The target was a putative NAD(P)H nitroreductase from Gemmatimonadota: MDAIEAIQRRTSVRRFRPAPVSRESIQRLLDCAVRAPNHKLTEPWRFAVIVGDARSRYAEIRAAHRLKRFSDPRAAEALAGADKVRREAVETPAFVVVMCAVNSDEIIREEDYASAMMATANMMIAAESVGLGTYLRTGGIMREPSLEELVGLADGFRVAGILSLGYPAESEPPRRRRPAEELTRWVADR

The starting design was a 65-residue minibinder: NQKKTPGQEAFYRTVTRFYLALKAEAAKISPELAAEVQRALDRFDDTFDDLYGDEEFSDDVLGDQ

Backbone model:
Amino acid sequence: MDAIEAIQRRTSVRRFRPAPVSRESIQRLLDCAVRAPNHKLTEPWRFAVIVGDARSRYAEIRAAHRLKRFSDPRAAEALAGADKVRREAVETPAFVVVMCAVNSDEIIREEDYASAMMATANMMIAAESVGLGTYLRTGGIMREPSLEELVGLADGFRVAGILSLGYPAESEPPRRRRPAEELTRWVADR
Amino acid sequence: NQKKTPGQEAFYRTVTRFYLALKAEAAKISPELAAEVQRALDRFDDTFDDLYGDEEFSDDVLGDQ
Repeated sequence: MDAIEAIQRRTSVRRFRPAPVSRESIQRLLDCAVRAPNHKLTEPWRFAVIVGDARSRYAEIRAAHRLKRFSDPRAAEALAGADKVRREAVETPAFVVVMCAVNSDEIIREEDYASAMMATANMMIAAESVGLGTYLRTGGIMREPSLEELVGLADGFRVAGILSLGYPAESEPPRRRRPAEELTRWVADR
Repeated sequence: NQKKTPGQEAFYRTVTRFYLALKAEAAKISPELAAEVQRALDRFDDTFDDLYGDEEFSDDVLGDQ
């Protein structure tokens, strides 16, 4: 698949077929991830792959995190939300947890985070070329101590994103974007 | 940063509880109809989370960005 075509087709996939994603396919995506540019060759990224029965541990982490959203975790809407995210996690064939170094220098720290996100984008684009869908999750879940323990987060690292992987169960058109022309200033003369 | 409102919270609670009650009635008819109601509730949850996030409706970014 052409690189521009893969970028143009890529969309977030929420629902996946139950078919497992092979270790070989995941390795191909990880090989693409480490090709991302990184200032001074810091190689700030680390990866944890969650597959098989370990998805149940991640599902419980997701559910517990959802319950924190509610003042009453026993409320019907709280239990329903926890059930929904638990089912979603076990129905997802694979996850790649992307981690990055937290450098004491704030400029390097910012560049390292950007590099980890470029590595994640490489995986999402490469997934299109092999018929895999992806979904990138960020936010409060990334700071859950139980997630940090599950993935073996090293001192001086943080979770940067959680990438869901699977064969799409449904096809969705790419979300609308403002035309790039509207967001671009050409500085050619002066 | 998207601001959360009391109306957004009340709407989420009301719709979720409505779907749960509807699912209970659907289950009296057939498991297939209860499953349809569950899918509708799941889609509502996805949409609400996409629009408003989840730090008690935080500005967490989900999707293809």

The site was largely basic. Aspartates on the binder's second helix faced target Arg14, Arg15, Arg66, Arg69, Lys84 and Arg87. The first helix lay against target Phe70, Glu77 and Ala80, while the C-terminal loop reached target Tyr135 and Ser12. Nothing here was measured: every structure and every effect on binding is a prediction.

The first step combined Asp45→Ala in the second helix with Val61→Leu in the C-terminal loop, and computed binding stayed about level. Ala45 still lay against target Lys84 but gave up the salt bridges to it and Arg66. Leu61 settled against target Arg175 as the pose shifted. A loss and a gain may have offset each other, and the starting design remained the incumbent.

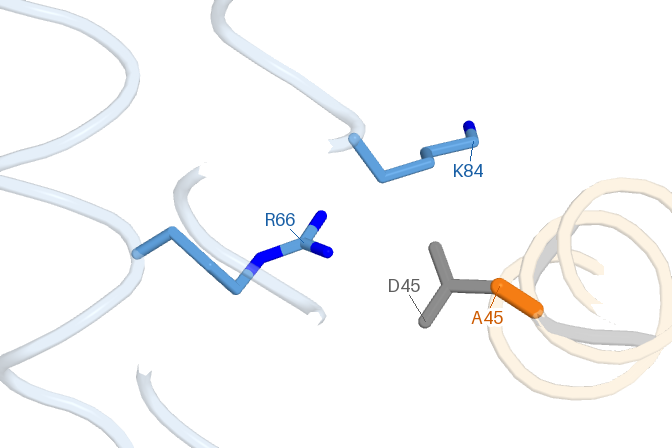
Asp45→Ala beside target Arg66 and Lys84, with the old side chain gray, the new one orange and target residues blue. Only one of the repeated predictions is pictured each time, with dashes for its possible hydrogen bonds; the text counts only contacts that most of the models share.

With Arg17→Leu in the first helix and Asp60→Asn in the C-terminal loop, the modelled interaction got stronger. Neither new side chain explained this: Leu17 lost a salt bridge to target Glu77, and Asn60 made no lasting contact. The benefit may have come from a shift in pose, which brought binder Glu55 against target Arg137 and paired binder Asp59 with target Arg10. Both substitutions were kept.

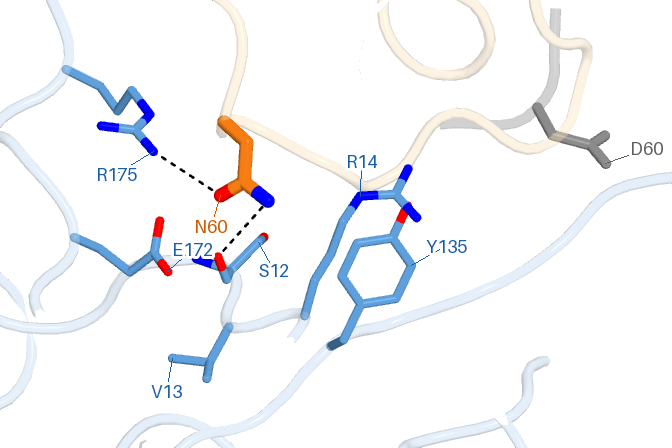
Asp60→Asn near target Ser12, Arg14, Tyr135 and Arg175, with the old binder laid onto the new pose.

Arg43→His and Asp46→Glu, both in the second helix, left computed binding much as it was. His43 gave up a salt bridge to target Glu170 but also removed a positive charge from beside target Arg15, possibly an even trade. Glu46 preserved the bridges to target Arg14, Arg15 and Lys84. Neither was adopted.

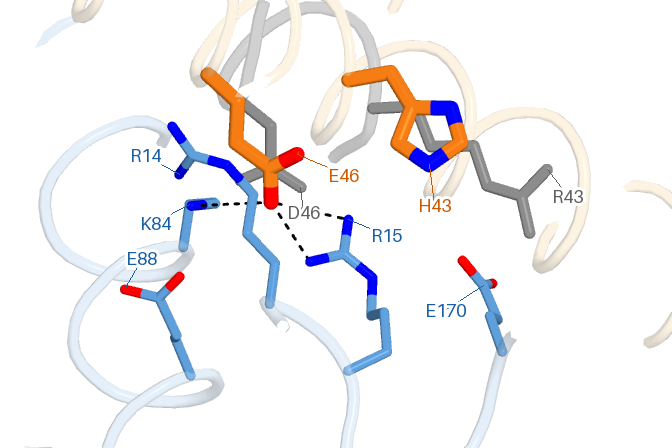
Arg43→His and Asp46→Glu among target Arg14, Arg15, Lys84, Glu88 and Glu170.

Asp49→Glu, further along that helix, made no clear difference to the modelled interaction. The aspartate had bridged target Arg14 and Arg69; the longer glutamate held only the Arg69 bridge but also rested against target Arg66. The incumbent stood.

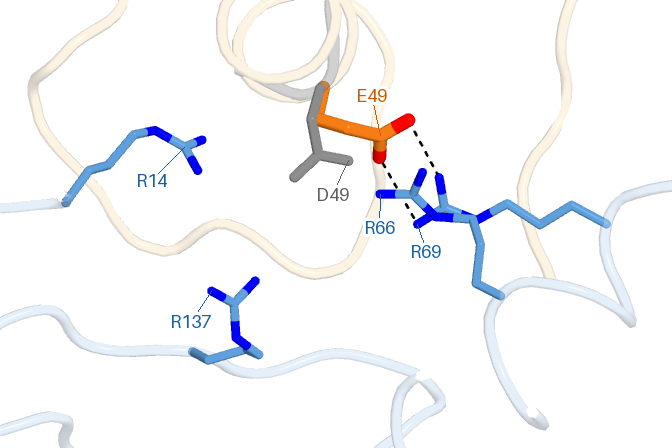
Asp49→Glu with target Arg14, Arg66, Arg69 and Arg137.

The next step tried Leu41→Trp in the second helix, and computed binding held steady. Unlike leucine, the broad indole reached target Ala80 and Lys84. However, binder Leu20 lost its own contact with Ala80, so one patch of packing may simply have replaced another. Leucine stayed.

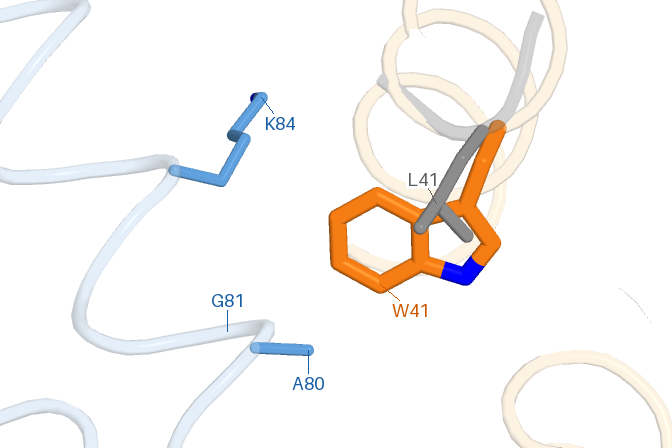
Leu41→Trp beside target Ala80, Gly81 and Lys84.

Glu9→Asp and Leu17→Pro, both in the first helix, sent computed binding down. Glu9 had hydrogen-bonded to the backbone and side chain of target Ser71, and the shorter aspartate made neither bond. Pro17 had no steady contact and, lacking an amide hydrogen, may have disturbed the helix. Either substitution could have been responsible, and both were dropped.

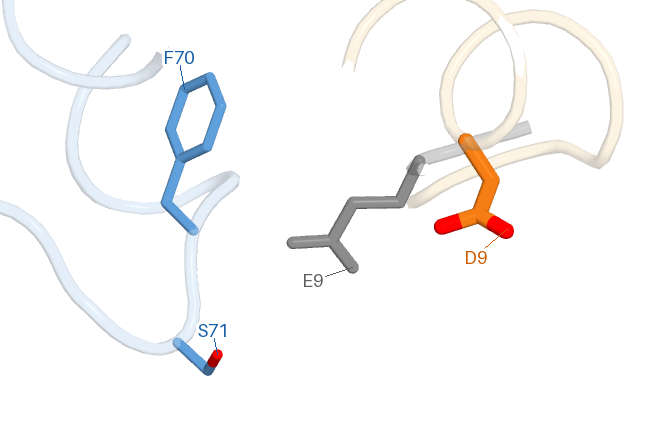
Glu9→Asp near target Phe70 and Ser71.

Leu41→Trp was then paired with Glu56→Pro in the C-terminal loop, and computed binding went up. Trp41 again covered target Ala80 and Lys84. Where Glu56 had only grazed target Thr138, Pro56 sat against target Tyr135, and neighboring binder Glu55 gained packing with target His65 and Ile141. Since tryptophan alone had changed little, proline made the difference in this pairing, perhaps by stiffening the loop in a shape that suited the surface. Both entered the incumbent.

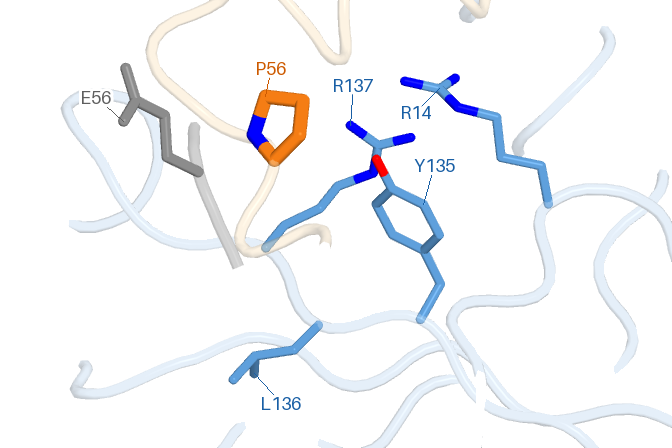
Glu56→Pro with target Arg14, Tyr135, Leu136 and Arg137.

After Trp41→Val and Arg43→Lys in the second helix, the modelled interaction got weaker. The small valine fell short of target Ala80 and Lys84, and Lys43 did not maintain the bridge to target Glu170. Losing that bridge had been tolerated in the His43 variant, which suggests, without proving, that the missing indole mattered more. The pair was rejected.

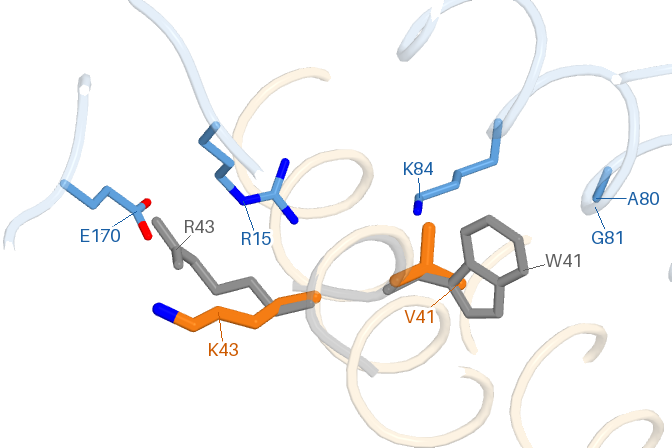
Trp41→Val and Arg43→Lys with target Arg15, Ala80, Lys84 and Glu170.

Tyr12→Gln in the first helix, together with Asp59→Trp in the C-terminal loop, lowered computed binding. Gln12 still touched target Phe70 and Glu77, though without an aromatic ring. Asp59 had bridged target Arg10 and Arg177 and hydrogen-bonded to Ser12; in a shifted pose, Trp59 lay on another patch, around target Val102, Tyr113 and Arg158. Binder Asp49, Asp50 and Glu55 also lost polar contacts. The new packing apparently did not cover the combined losses, and neither substitution was retained.

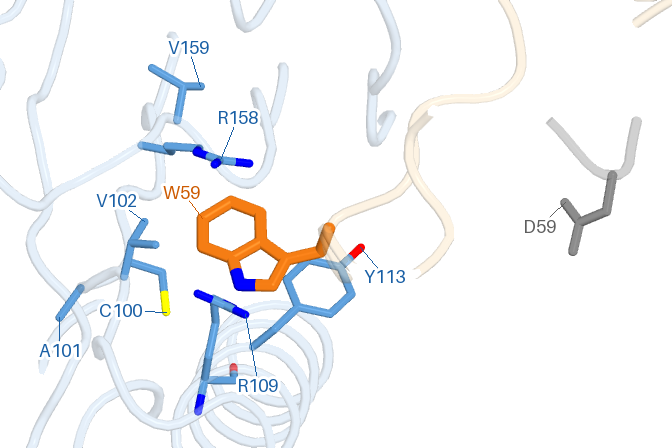
Asp59→Trp near target Cys100, Val102, Arg109, Tyr113 and Arg158, with the old binder superposed on the new pose.

Gln2→Gly, near the N-terminus, left the modelled interaction essentially unchanged. Glutamine had no stable contact to lose, and glycine merely brushed target Arg69. Gln2 remained.

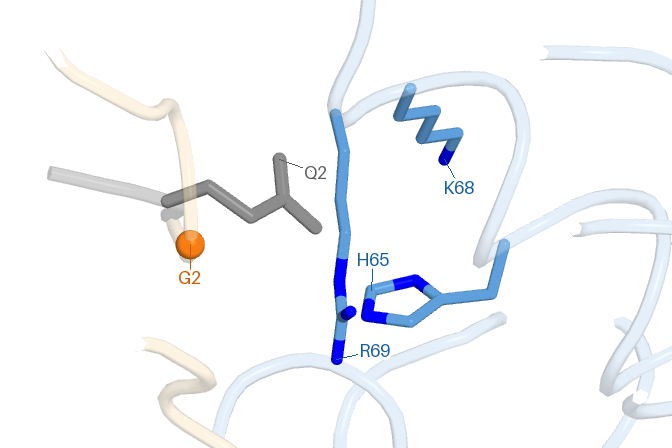
Gln2→Gly near target His65, Lys68 and Arg69.

Lys4→Leu, in the same loop, made the modelled interaction stronger. Lysine had hardly engaged target Arg69, whereas leucine nestled against both Arg69 and Phe70 and formed a backbone-to-backbone hydrogen bond with Arg69. Binder Lys3 also gained hydrogen bonds to the target backbone at Lys68 and Phe70. Replacing a positive side chain with a nonpolar one probably let the segment settle onto this basic stretch. Leu4 was carried forward.

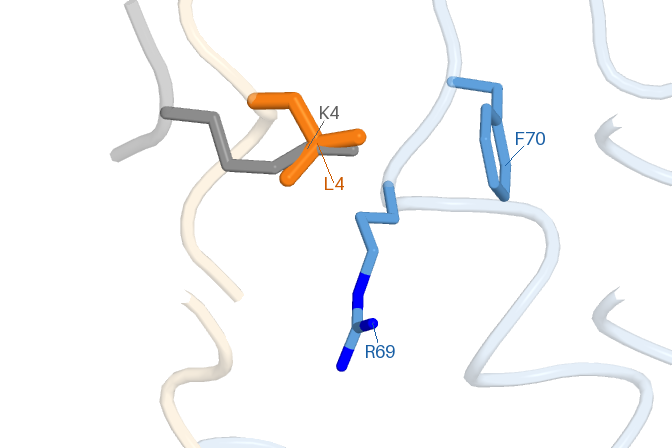
Lys4→Leu beside target Arg69 and Phe70.

With Asp59→Gln in the C-terminal loop, computed binding scarcely moved. The neutral amide lost the salt bridges to target Arg10 and Arg177 and the hydrogen bonds to Ser12. Binder Glu55 gained a bridge to target Arg62, but the contacts did not fully explain the tolerance. The incumbent kept Asp59.

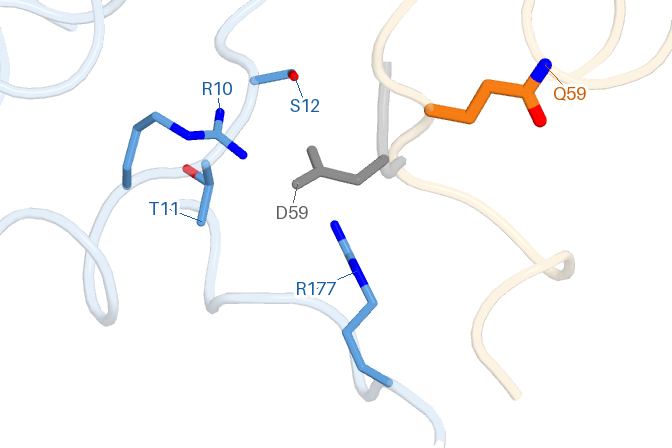
Asp59→Gln with target Arg10, Thr11, Ser12 and Arg177.

Another step joined Tyr12→Ala to Asp49→Glu, one in each helix, and computed binding went down. Alanine lost the ring's packing against target Phe70 and Glu77. Glu49 bridged target Arg66 and Arg69 but no longer Arg14 or Arg137. Because Glu49 alone had been neutral, the lost tyrosine seemed the likelier cause, although that test had used an earlier incumbent. Both were discarded.

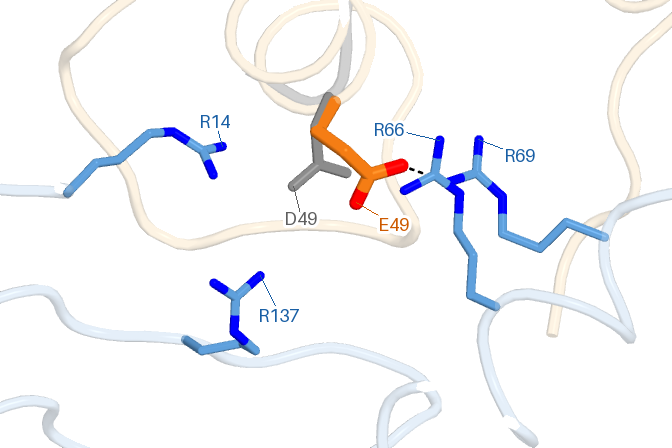
Asp49→Glu among target Arg14, Arg66, Arg69 and Arg137.

Gln2→Lys had no appreciable effect on computed binding. Both side chains only skimmed target Arg69, as glycine had, consistent with a position at the edge of the interface. The incumbent was unchanged.

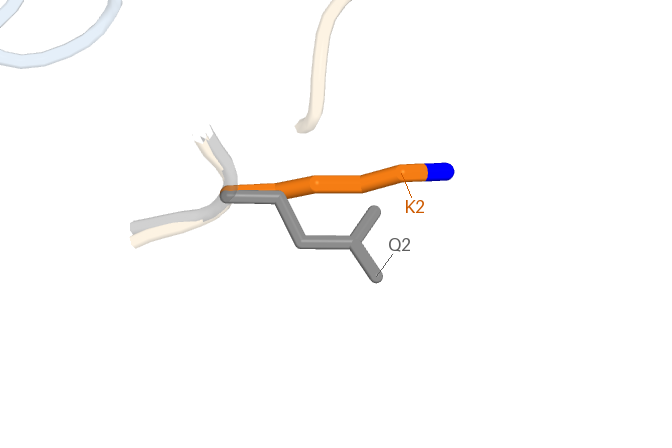
Gln2→Lys, with no target residue close enough to be drawn.

Asp45→Ser in the second helix weakened the modelled interaction and was not kept. Serine stayed against target Lys84 but could not form the salt bridges to it and Arg66, and binder Asp49 lost its bridges to target Arg14 and Arg137. Lost charge is a plausible cause, yet Ala45 had been tolerated alongside Leu61 in a different pose, so the value of this acid may depend on its setting.

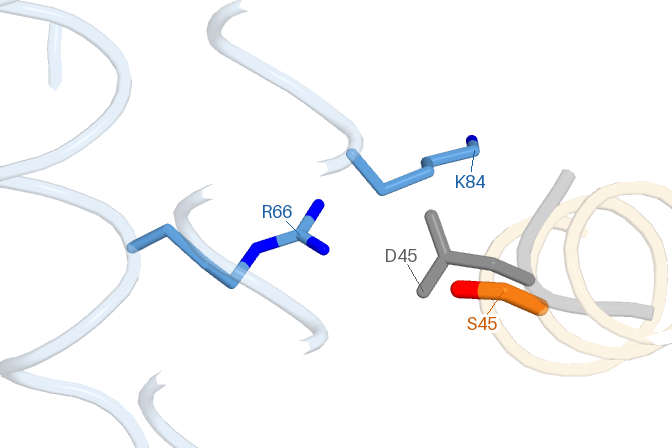
Asp45→Ser beside target Arg66 and Lys84.

The best design carried Lys4→Leu, Arg17→Leu, Leu41→Trp, Glu56→Pro and Asp60→Asn. Its computed binding was far stronger than that of the start, and its interface was predicted with confidence.

Its sequence was: NQKLTPGQEAFYRTVTLFYLALKAEAAKISPELAAEVQRAWDRFDDTFDDLYGDEPFSDNVLGDQ

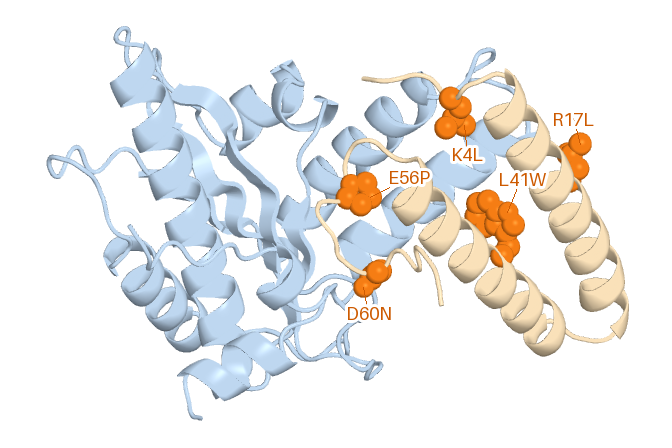
The final complex, with the target pale blue, the binder pale orange and side chains that differ from the start as orange spheres.

Overall, the predictions favored an acidic helix face flanked by nonpolar packing. Binder Asp42, Asp45, Asp46, Asp49 and Asp50 met the target's arginines and Lys84, and glutamate at 46 or 49 offered no advantage. Around that face, the models preferred leucine at 4 against target Arg69 and Phe70, probably an aromatic ring at 12 against Phe70, and tryptophan at 41 over target Ala80 and Lys84 in combination with proline at 56 against target Tyr135. Leu17 and Asn60 were favored as a pair, while position 2 was permissive and 59 accepted glutamine. The predictions argued against serine at 45 and, with less certainty because they were tested in pairs, against shorter side chains at 9 and 12, proline at 17, valine at 41 with lysine at 43, and a bulky aromatic at 59.